Side-chain swaps in a nanobody against a Halorussus DUF7344 protein

The target was the DUF7344 domain-containing protein from Halorussus, possibly a single domain of it: MSDDDFPEDKGELRGVVENDSSIVDRSPSVTADLNTVFSLLSNEHCRYLLYYLVTKEGEVAEIDDAVKGVSKYKAAGEETDKQVNREKVRIELHHSLLPKLRDAEVIDYDQRHGTIRFTGDSALVEWVDHAQHEEVE

The starting nanobody, numbered sequentially along its chain, was: QVQLQESGGGLVQAGGSLRLSCAASGSTFENSLYGWYRQAPGKQRELVAVILSGPTKYADSVKGRFTISRDNAKNTVYLQMDSLRPEDTAVYYCNALRLSVSSKDYWGQGTQVTVSS

Structure prediction before any mutation:
Amino acid sequence: MSDDDFPEDKGELRGVVENDSSIVDRSPSVTADLNTVFSLLSNEHCRYLLYYLVTKEGEVAEIDDAVKGVSKYKAAGEETDKQVNREKVRIELHHSLLPKLRDAEVIDYDQRHGTIRFTGDSALVEWVDHAQHEEVE
Amino acid sequence: QVQLQESGGGLVQAGGSLRLSCAASGSTFENSLYGWYRQAPGKQRELVAVILSGPTKYADSVKGRFTISRDNAKNTVYLQMDSLRPEDTAVYYCNALRLSVSSKDYWGQGTQVTVSS
Repeated sequence: MSDDDFPEDKGELRGVVENDSSIVDRSPSVTADLNTVFSLLSNEHCRYLLYYLVTKEGEVAEIDDAVKGVSKYKAAGEETDKQVNREKVRIELHHSLLPKLRDAEVIDYDQRHGTIRFTGDSALVEWVDHAQHEEVE
Repeated sequence: QVQLQESGGGLVQAGGSLRLSCAASGSTFENSLYGWYRQAPGKQRELVAVILSGPTKYADSVKGRFTISRDNAKNTVYLQMDSLRPEDTAVYYCNALRLSVSSKDYWGQGTQVTVSS
């Protein structure tokens, strides 16, 4: 009955499992990191957003400018009016693209100020550059 | 239409090596992100390696043992698998994702790799 320690176990990382297991979990999640690269590049509008954001590496981008950037790539292959296209792009950014990139930890997204900072590493930038070269030609 | 055909699977003892091939027919090879997936019995399919025009990336479980490569002249993607373990036993699938306005995803039929202890 010496609970000198609360049953919380002082967070000694045994368990989990928690621990490196955590690394292992994150390493299969590094598998998910692999899956993340594939998932981001497999979505054409994610690619367009990434093409824009890598031009802003190290800078803060405004969401309104990101909408314009994505709309430019999208317009190249579609018949949509730019204004109508931008409204659809803005909705997609807010509801899908930005959450996906944030969850992948490749951006910091400040919803209150409408700003985005690209935080992907140089390896991701290399993937994005190669994809842009292949797709845009 | 694009077709992918895997080959090179088989039975091998632990510690051995195999080279899988994924031959692409049609014009899919350029502008495509290639991946190798595997699915062991009772498990979900998992991505193990990807390659684009130059960059490659691997799952941690295969890093240092597997190498993905491509030969554009032969329209073929390879997976060299060294130091095989029984846990690598699975059906291996080649996947191609075309980078285009309407990204298209193509799959091979799979090739069985069995690593005996």

Nothing was measured in a laboratory, and every structure and outcome below is a computed prediction.

Variant 1. Proline 55 was swapped to glutamate and tyrosine 58 to alanine, both in CDR2 of the starting design, which served as the template. Pro55 had rested against the target's Trp127 and His130, while Tyr58 only grazed its Leu34. For this pair, the model expected binding to fall, and the template was kept. Glu55 still met Trp127 and His130, but brought its negative charge close to the target's Glu126. The pose shifted: the binder's Ser53 lost its hydrogen bond to His130 and its contact with Glu134, and its Lys57 left Val37. Charge repulsion was a plausible cause, although Ala58, still only grazing Leu34, may have contributed.

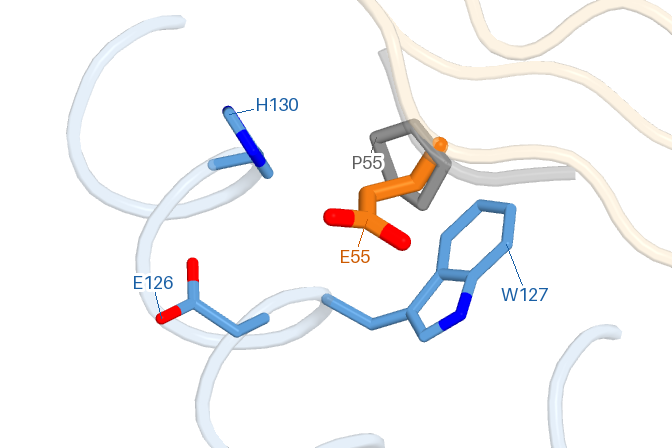
Proline 55 to glutamate near the target's Glu126, Trp127 and His130, with the old binder laid onto the new pose, the old side chain gray, the new one orange and target residues blue. Here and below, any dashes link polar atoms that lie close in one sampled model; only those that persist from model to model count as bonds in the text.

Variant 2. Leucine 99 in CDR3, which lay against the target's Arg47 and Ala131, was changed to glutamate. The swap seemed to hurt predicted binding badly and was dropped. No reliable pose emerged, so there were no new contacts to read. A glutamate might in principle have paired with Arg47, but the result suggested that this site favored a nonpolar side chain against the alanine and the arginine's hydrocarbon stem.

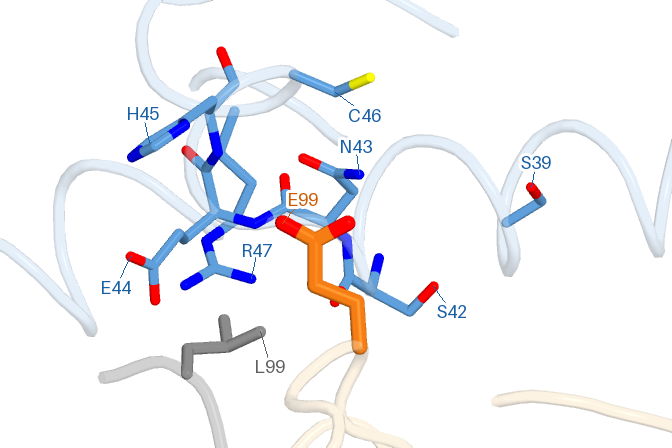
Leucine 99 to glutamate, laid onto the earlier pose, with target residues including Ser42, Glu44 and Arg47.

Variant 3. Leucine 52 in CDR2 was replaced with threonine. The leucine had nestled among Trp127, His130 and Ala131 on a target helix. This variant was predicted to bind far less strongly than the template, which stayed in place. The model could not dock it with confidence. Threonine is shorter, more polar and branched next to the backbone, so it probably could not cover the patch as leucine had.

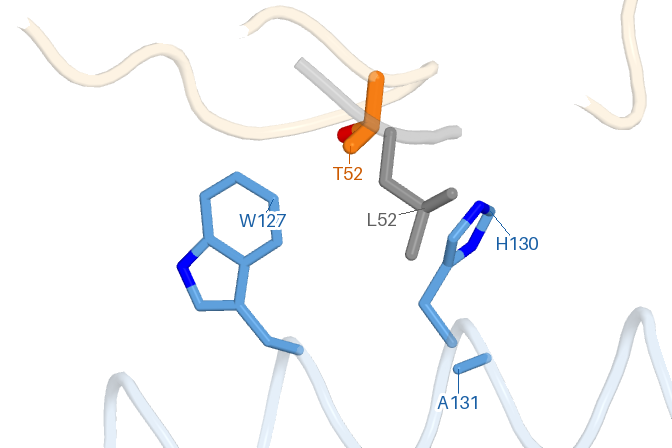
Leucine 52 to threonine beside the target's Trp127, His130 and Ala131.

Variant 4. Glycine 54, a CDR2 residue that just brushed the target's His130, became leucine. Predicted binding was sharply diminished, and the swap was discarded. With no trustworthy pose, the cause remained uncertain. Leucine may have been too bulky for this part of the loop, or may have disturbed the way the loop presented its neighboring side chains.

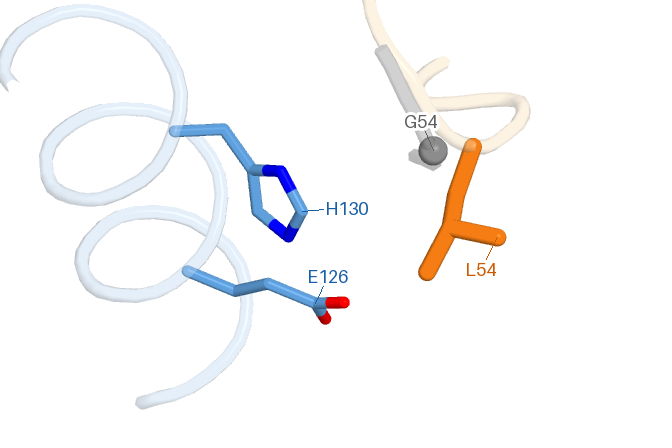
Glycine 54 to leucine, laid onto the earlier pose, near the target's Glu126 and His130.

Variant 5. Leucine 33 in CDR1 was swapped to arginine, and serine 102 in CDR3 to threonine. Leu33 had sat against the target's Phe38 and Trp127, whereas Ser102 made only glancing contact with its Glu44. For the double swap, the model expected binding to fall steeply, so the template stood. The complex had no dependable pose. Placing a long, charged side chain against aromatic rings that had suited a leucine was the likelier problem, but the two swaps were not separated.

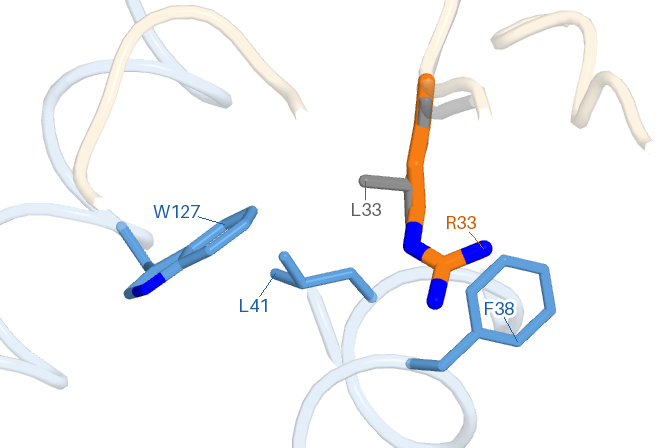
Leucine 33 to arginine, laid onto the earlier pose, by the target's Phe38, Leu41 and Trp127.

Variant 6. Leucine 52, in its CDR2 seat among the target's Trp127, His130 and Ala131, was changed to arginine. The change appeared to do severe harm to modelled binding and was not kept. Again the model found no convincing placement. Since both a small polar residue and a long charged one had fared poorly here, the site probably required a nonpolar side chain of about leucine's size.

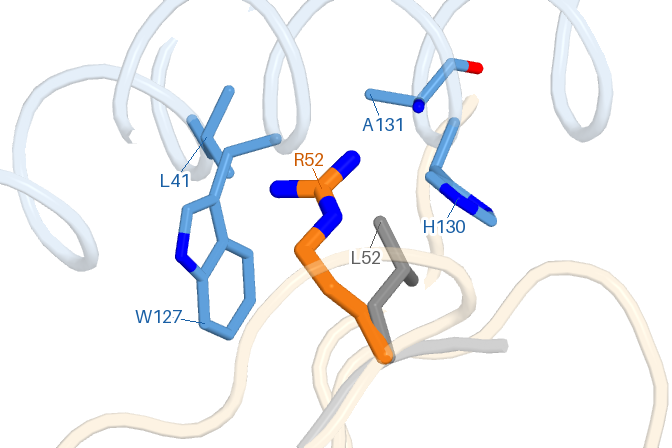
Leucine 52 to arginine, laid onto the earlier pose, with the target's Leu41, Trp127, His130 and Ala131.

Variant 7. Lysine 57 in CDR2, which lay along the target's Asp33, Leu34 and Val37, was replaced with methionine. This variant was predicted to bind more strongly than the template and took its place. Met57 kept Leu34 and Val37, gave up Asp33 and reached Trp127. Methionine has much of lysine's length and flexibility without the charge, which likely suited these largely nonpolar surroundings, even with an aspartate at their edge.

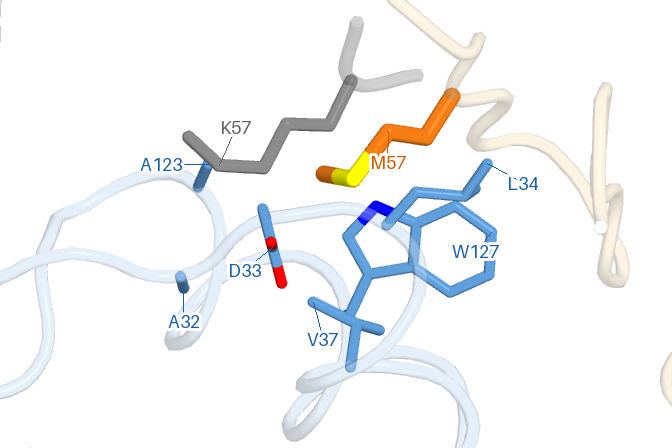
Lysine 57 to methionine among target residues including Asp33, Leu34, Val37 and Trp127.

Variant 8. Proline 55 in CDR2 became leucine. In the current template, the proline touched the target's Glu126, Trp127 and His130. Predicted binding was enhanced, and Leu55 joined Met57 in the template. The leucine met the same target residues as the proline. Elsewhere in the binder, Leu99 gained contact with Glu135, while Leu33 lost Trp127 and Ser53 no longer rested against Glu134. A larger nonpolar side chain may have covered the rings of Trp127 and His130 better, without the charge that glutamate had brought near Glu126.

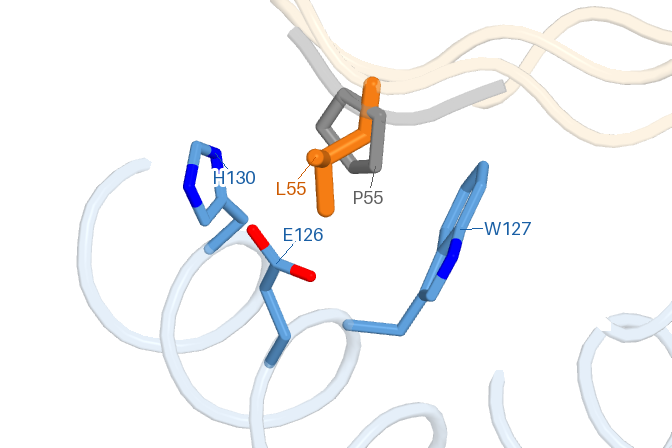
Proline 55 to leucine against the target's Glu126, Trp127 and His130.

Variant 9. Asparagine 31 in CDR1 was swapped to proline, and asparagine 95 in CDR3 to methionine. They had lightly touched the target's Glu134 and Phe38, respectively. For these swaps, the model expected binding to hold about level, and the template was unchanged. Pro31 made no consistent contact with the target, while Met95 settled against Phe38. Either both changes mattered little or a gain at one offset a loss at the other.

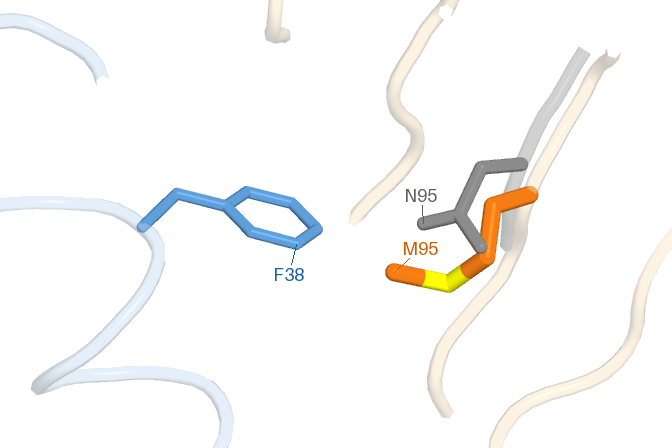
Asparagine 95 to methionine next to the target's Phe38.

Variant 10. Glycine 54 in CDR2, which by now had no persistent contact with the target, was changed to threonine. The swap seemed to do little to predicted binding and was not carried forward. Thr54 skimmed the target's His130, and the binder's Ser53 lost a hydrogen bond to Glu134. Glycine was evidently not essential here. Threonine's smaller size may explain why it was tolerated when leucine was not, though the two were tried on different templates.

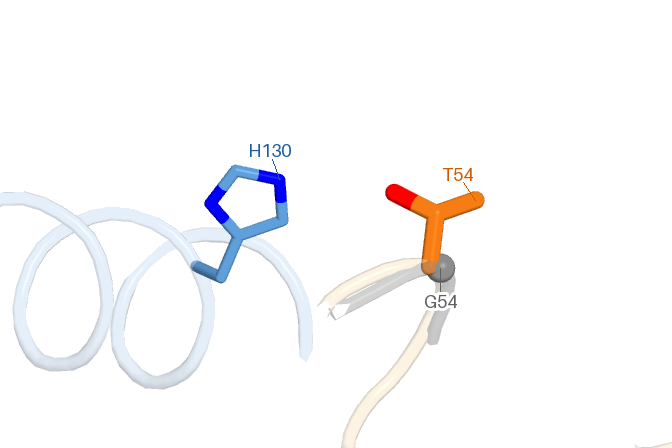
Glycine 54 to threonine near the target's His130.

Variant 11. Asparagine 31, the CDR1 residue in faint contact with the target's Glu134, was replaced with tyrosine. The variant was computed to bind about as strongly as the template, which was retained. Tyr31 leaned on Glu134, and the binder's Leu33 picked up Leu41, yet the added contact brought no clear benefit. Together with the earlier proline, this suggested that position 31 was a tolerant site at the rim of the interface.

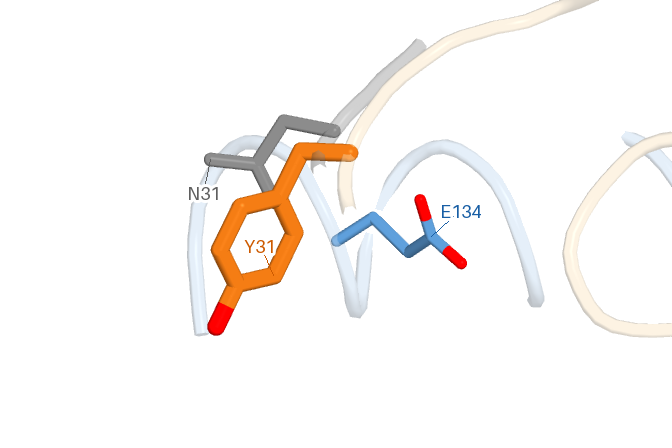
Asparagine 31 to tyrosine beside the target's Glu134.

Variant 12. Leucine 99 in CDR3 became proline. The leucine had by this point spanned the target's Arg47, Ala131 and Glu135. Modelled binding was diminished, and the leucine stayed. Pro99 touched Glu135 and formed a backbone hydrogen bond to Arg47, but no longer lay against Arg47 or Ala131, and the binder's Ser103 lost its own hydrogen bond to Arg47. Proline was less damaging than glutamate had been, but probably lacked the reach to supply leucine's nonpolar contact.

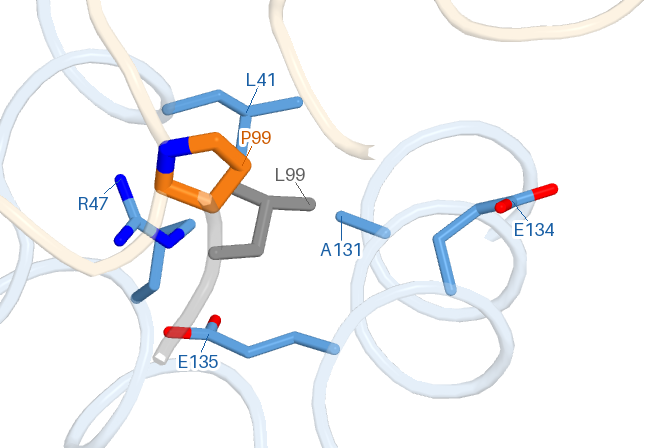
Leucine 99 to proline with target residues including Arg47, Ala131 and Glu135.

Variant 13. Tyrosine 34 in CDR1 was swapped to valine, and serine 102 in CDR3 to glycine. Tyr34 had only brushed the target's Phe38, and Ser102 made a backbone hydrogen bond to its Glu44. For this combination, the model expected binding to rise, and both swaps entered the template. Val34 and Gly102 repeated the contacts of their predecessors. Elsewhere, the binder's Asn31 closed on Glu134 and its Leu33 on Leu41, while Ser53 and Ser103 lost hydrogen bonds to Glu134 and Arg47, respectively. The contacts did not clearly explain the gain. The smaller residues may have let the loops settle differently, but neither could be credited alone.

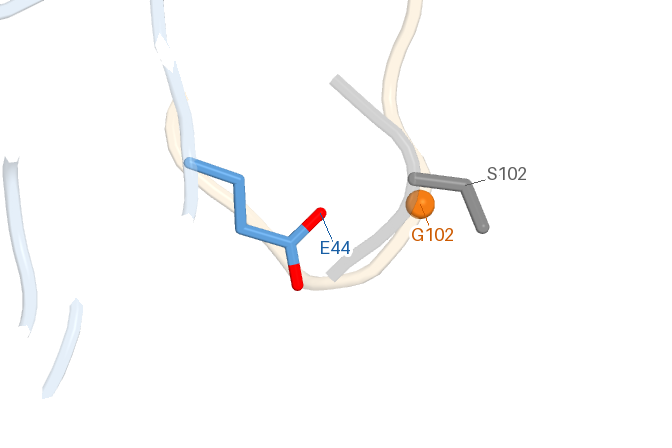
Serine 102 to glycine beside the target's Glu44.

Variant 14. Leucine 33 in CDR1, now resting on the target's Phe38 and Leu41, was changed to aspartate. The swap appeared to weaken predicted binding drastically and was set aside. The model could not place the variant reliably. Burying a short, charged side chain against nonpolar residues would be costly, since it would shed water without gaining a partner. This single swap also lent support to the suspicion that arginine at the same position had caused the loss in variant 5.

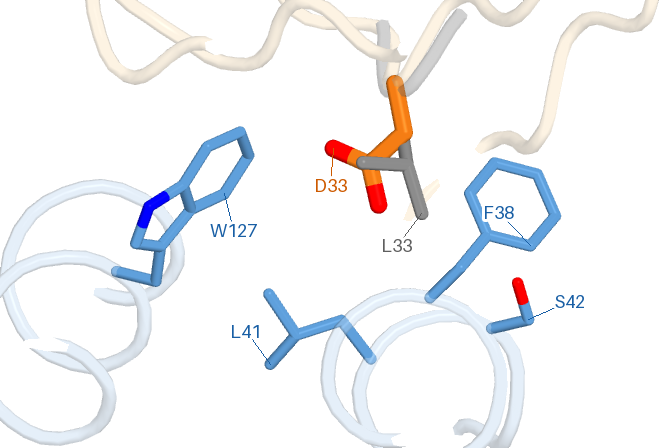
Leucine 33 to aspartate, laid onto the earlier pose, near the target's Phe38, Leu41, Ser42 and Trp127.

Variant 15. Leucine 55 was returned to proline and methionine 57 to lysine, restoring the original CDR2. Leu55 had covered the target's Glu126, Trp127 and His130, and Met57 its Asp33, Leu34, Val37 and Trp127. The variant was predicted to bind less strongly than the template, so Leu55 and Met57 remained. Pro55 lost Glu126, Lys57 lost Trp127, and the binder's Leu99 parted from Glu135. Lys57 gained a hydrogen bond to the target's Ala32 backbone, and the binder's Ser53 regained one to His130. These bonds apparently did not repay the lost nonpolar contact, in agreement with variants 7 and 8.

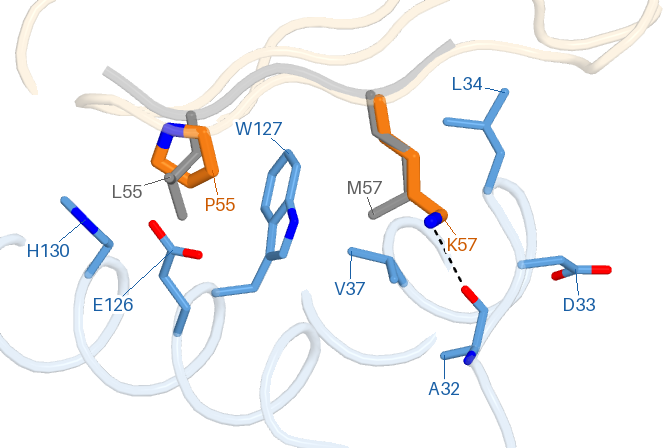
Methionine 57 to lysine and leucine 55 to proline, with target residues including Ala32, Leu34, Val37, Glu126, Trp127 and His130.

Variant 16. Valine 50 in CDR2, which sat among the target's Leu34, Phe38 and Trp127, became tyrosine. Predicted binding was greatly diminished, and the valine was kept. Tyr50 touched the same residues and also reached Val37, while the binder's Met57 lost its contact with Val37. The large ring probably crowded a space that valine already filled, competing with the neighboring methionine.

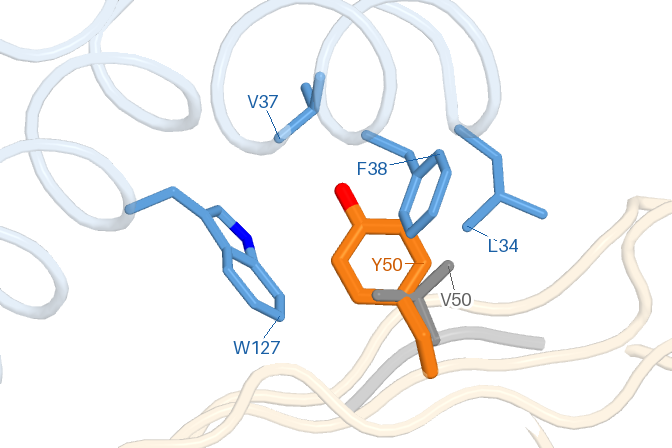
Valine 50 to tyrosine among the target's Leu34, Val37, Phe38 and Trp127.

Variant 17. Glycine 35 in CDR1 was swapped to serine, and leucine 52 in CDR2 to isoleucine. Gly35 had barely reached the target's Phe38, and Leu52 still lay on its Trp127, His130 and Ala131. For this pair, the model expected binding to fall, and neither swap was adopted. Ser35 pressed against Phe38, and Ile52 kept leucine's partners while adding Glu134, so lost contacts did not explain the decline. Serine may have crowded Phe38, or isoleucine's branching may have fitted less well. The loss was nonetheless milder than with threonine or arginine at position 52, consistent with a preference for a nonpolar residue there.

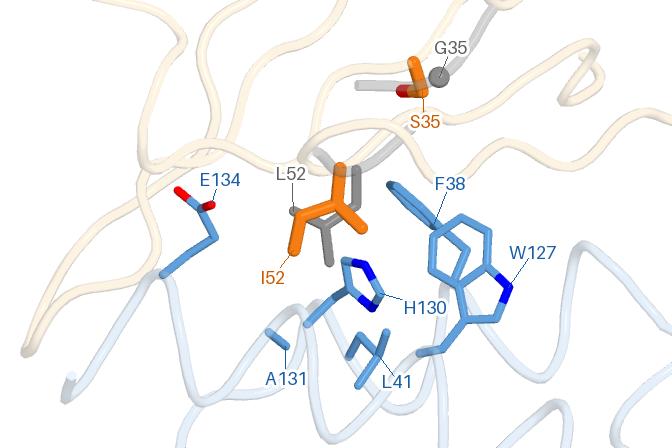
Leucine 52 to isoleucine and glycine 35 to serine, with target residues including Phe38, Trp127, His130, Ala131 and Glu134.

The best design overall was variant 13, which carried tyrosine 34 to valine, proline 55 to leucine, lysine 57 to methionine and serine 102 to glycine. It was predicted to bind far better than the starting nanobody, and the model was confident of its interface.

Its sequence was: QVQLQESGGGLVQAGGSLRLSCAASGSTFENSLVGWYRQAPGKQRELVAVILSGLTMYADSVKGRFTISRDNAKNTVYLQMDSLRPEDTAVYYCNALRLSVGSKDYWGQGTQVTVSS

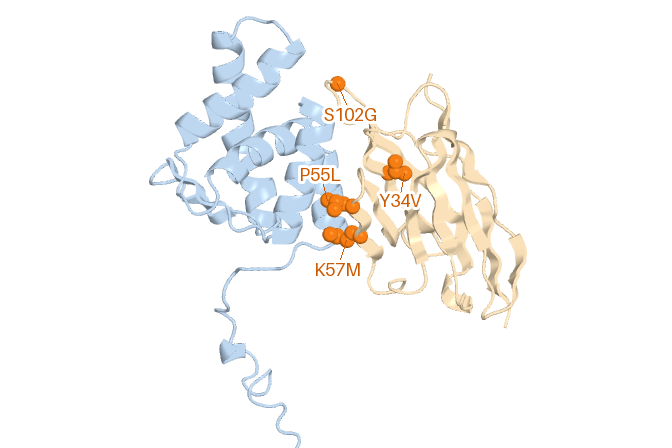
The whole final complex, with the target pale blue, the binder pale orange and the side chains that differ from the start as orange spheres.

The predictions favored a binder that covered the target's helical surface around Leu34, Val37, Phe38, Leu41 and Trp127 with nonpolar side chains of modest size. On the binder, that meant leucine at 33 against Phe38 and Leu41, a compact valine at 50 among Leu34, Phe38 and Trp127, and leucine at 52 against Trp127, His130 and Ala131. Leucine at 55 and methionine at 57 extended this cover, and each improved predicted binding by itself. The framework residues Tyr37 and Leu47 also met the target's Phe38, though neither was varied.

In CDR3, the predictions favored leucine at 99, against the target's Arg47, Ala131 and Glu135. The binder's Leu97 rested on Ser42, and its Gly102 held Glu44 through a backbone hydrogen bond. Gly102 and Val34 were supported only as a pair, while position 31 tolerated quite different side chains.

The changes to avoid, by these predictions, were charge at binder positions 33, 52 and 99, threonine at 52, proline at 99, bulky residues at 50 and 54, and probably an acid at 55 beside the target's Glu126. Extra contacts or hydrogen bonds were no guarantee of better predicted binding, which appeared to depend more on how well the nonpolar side chains fitted.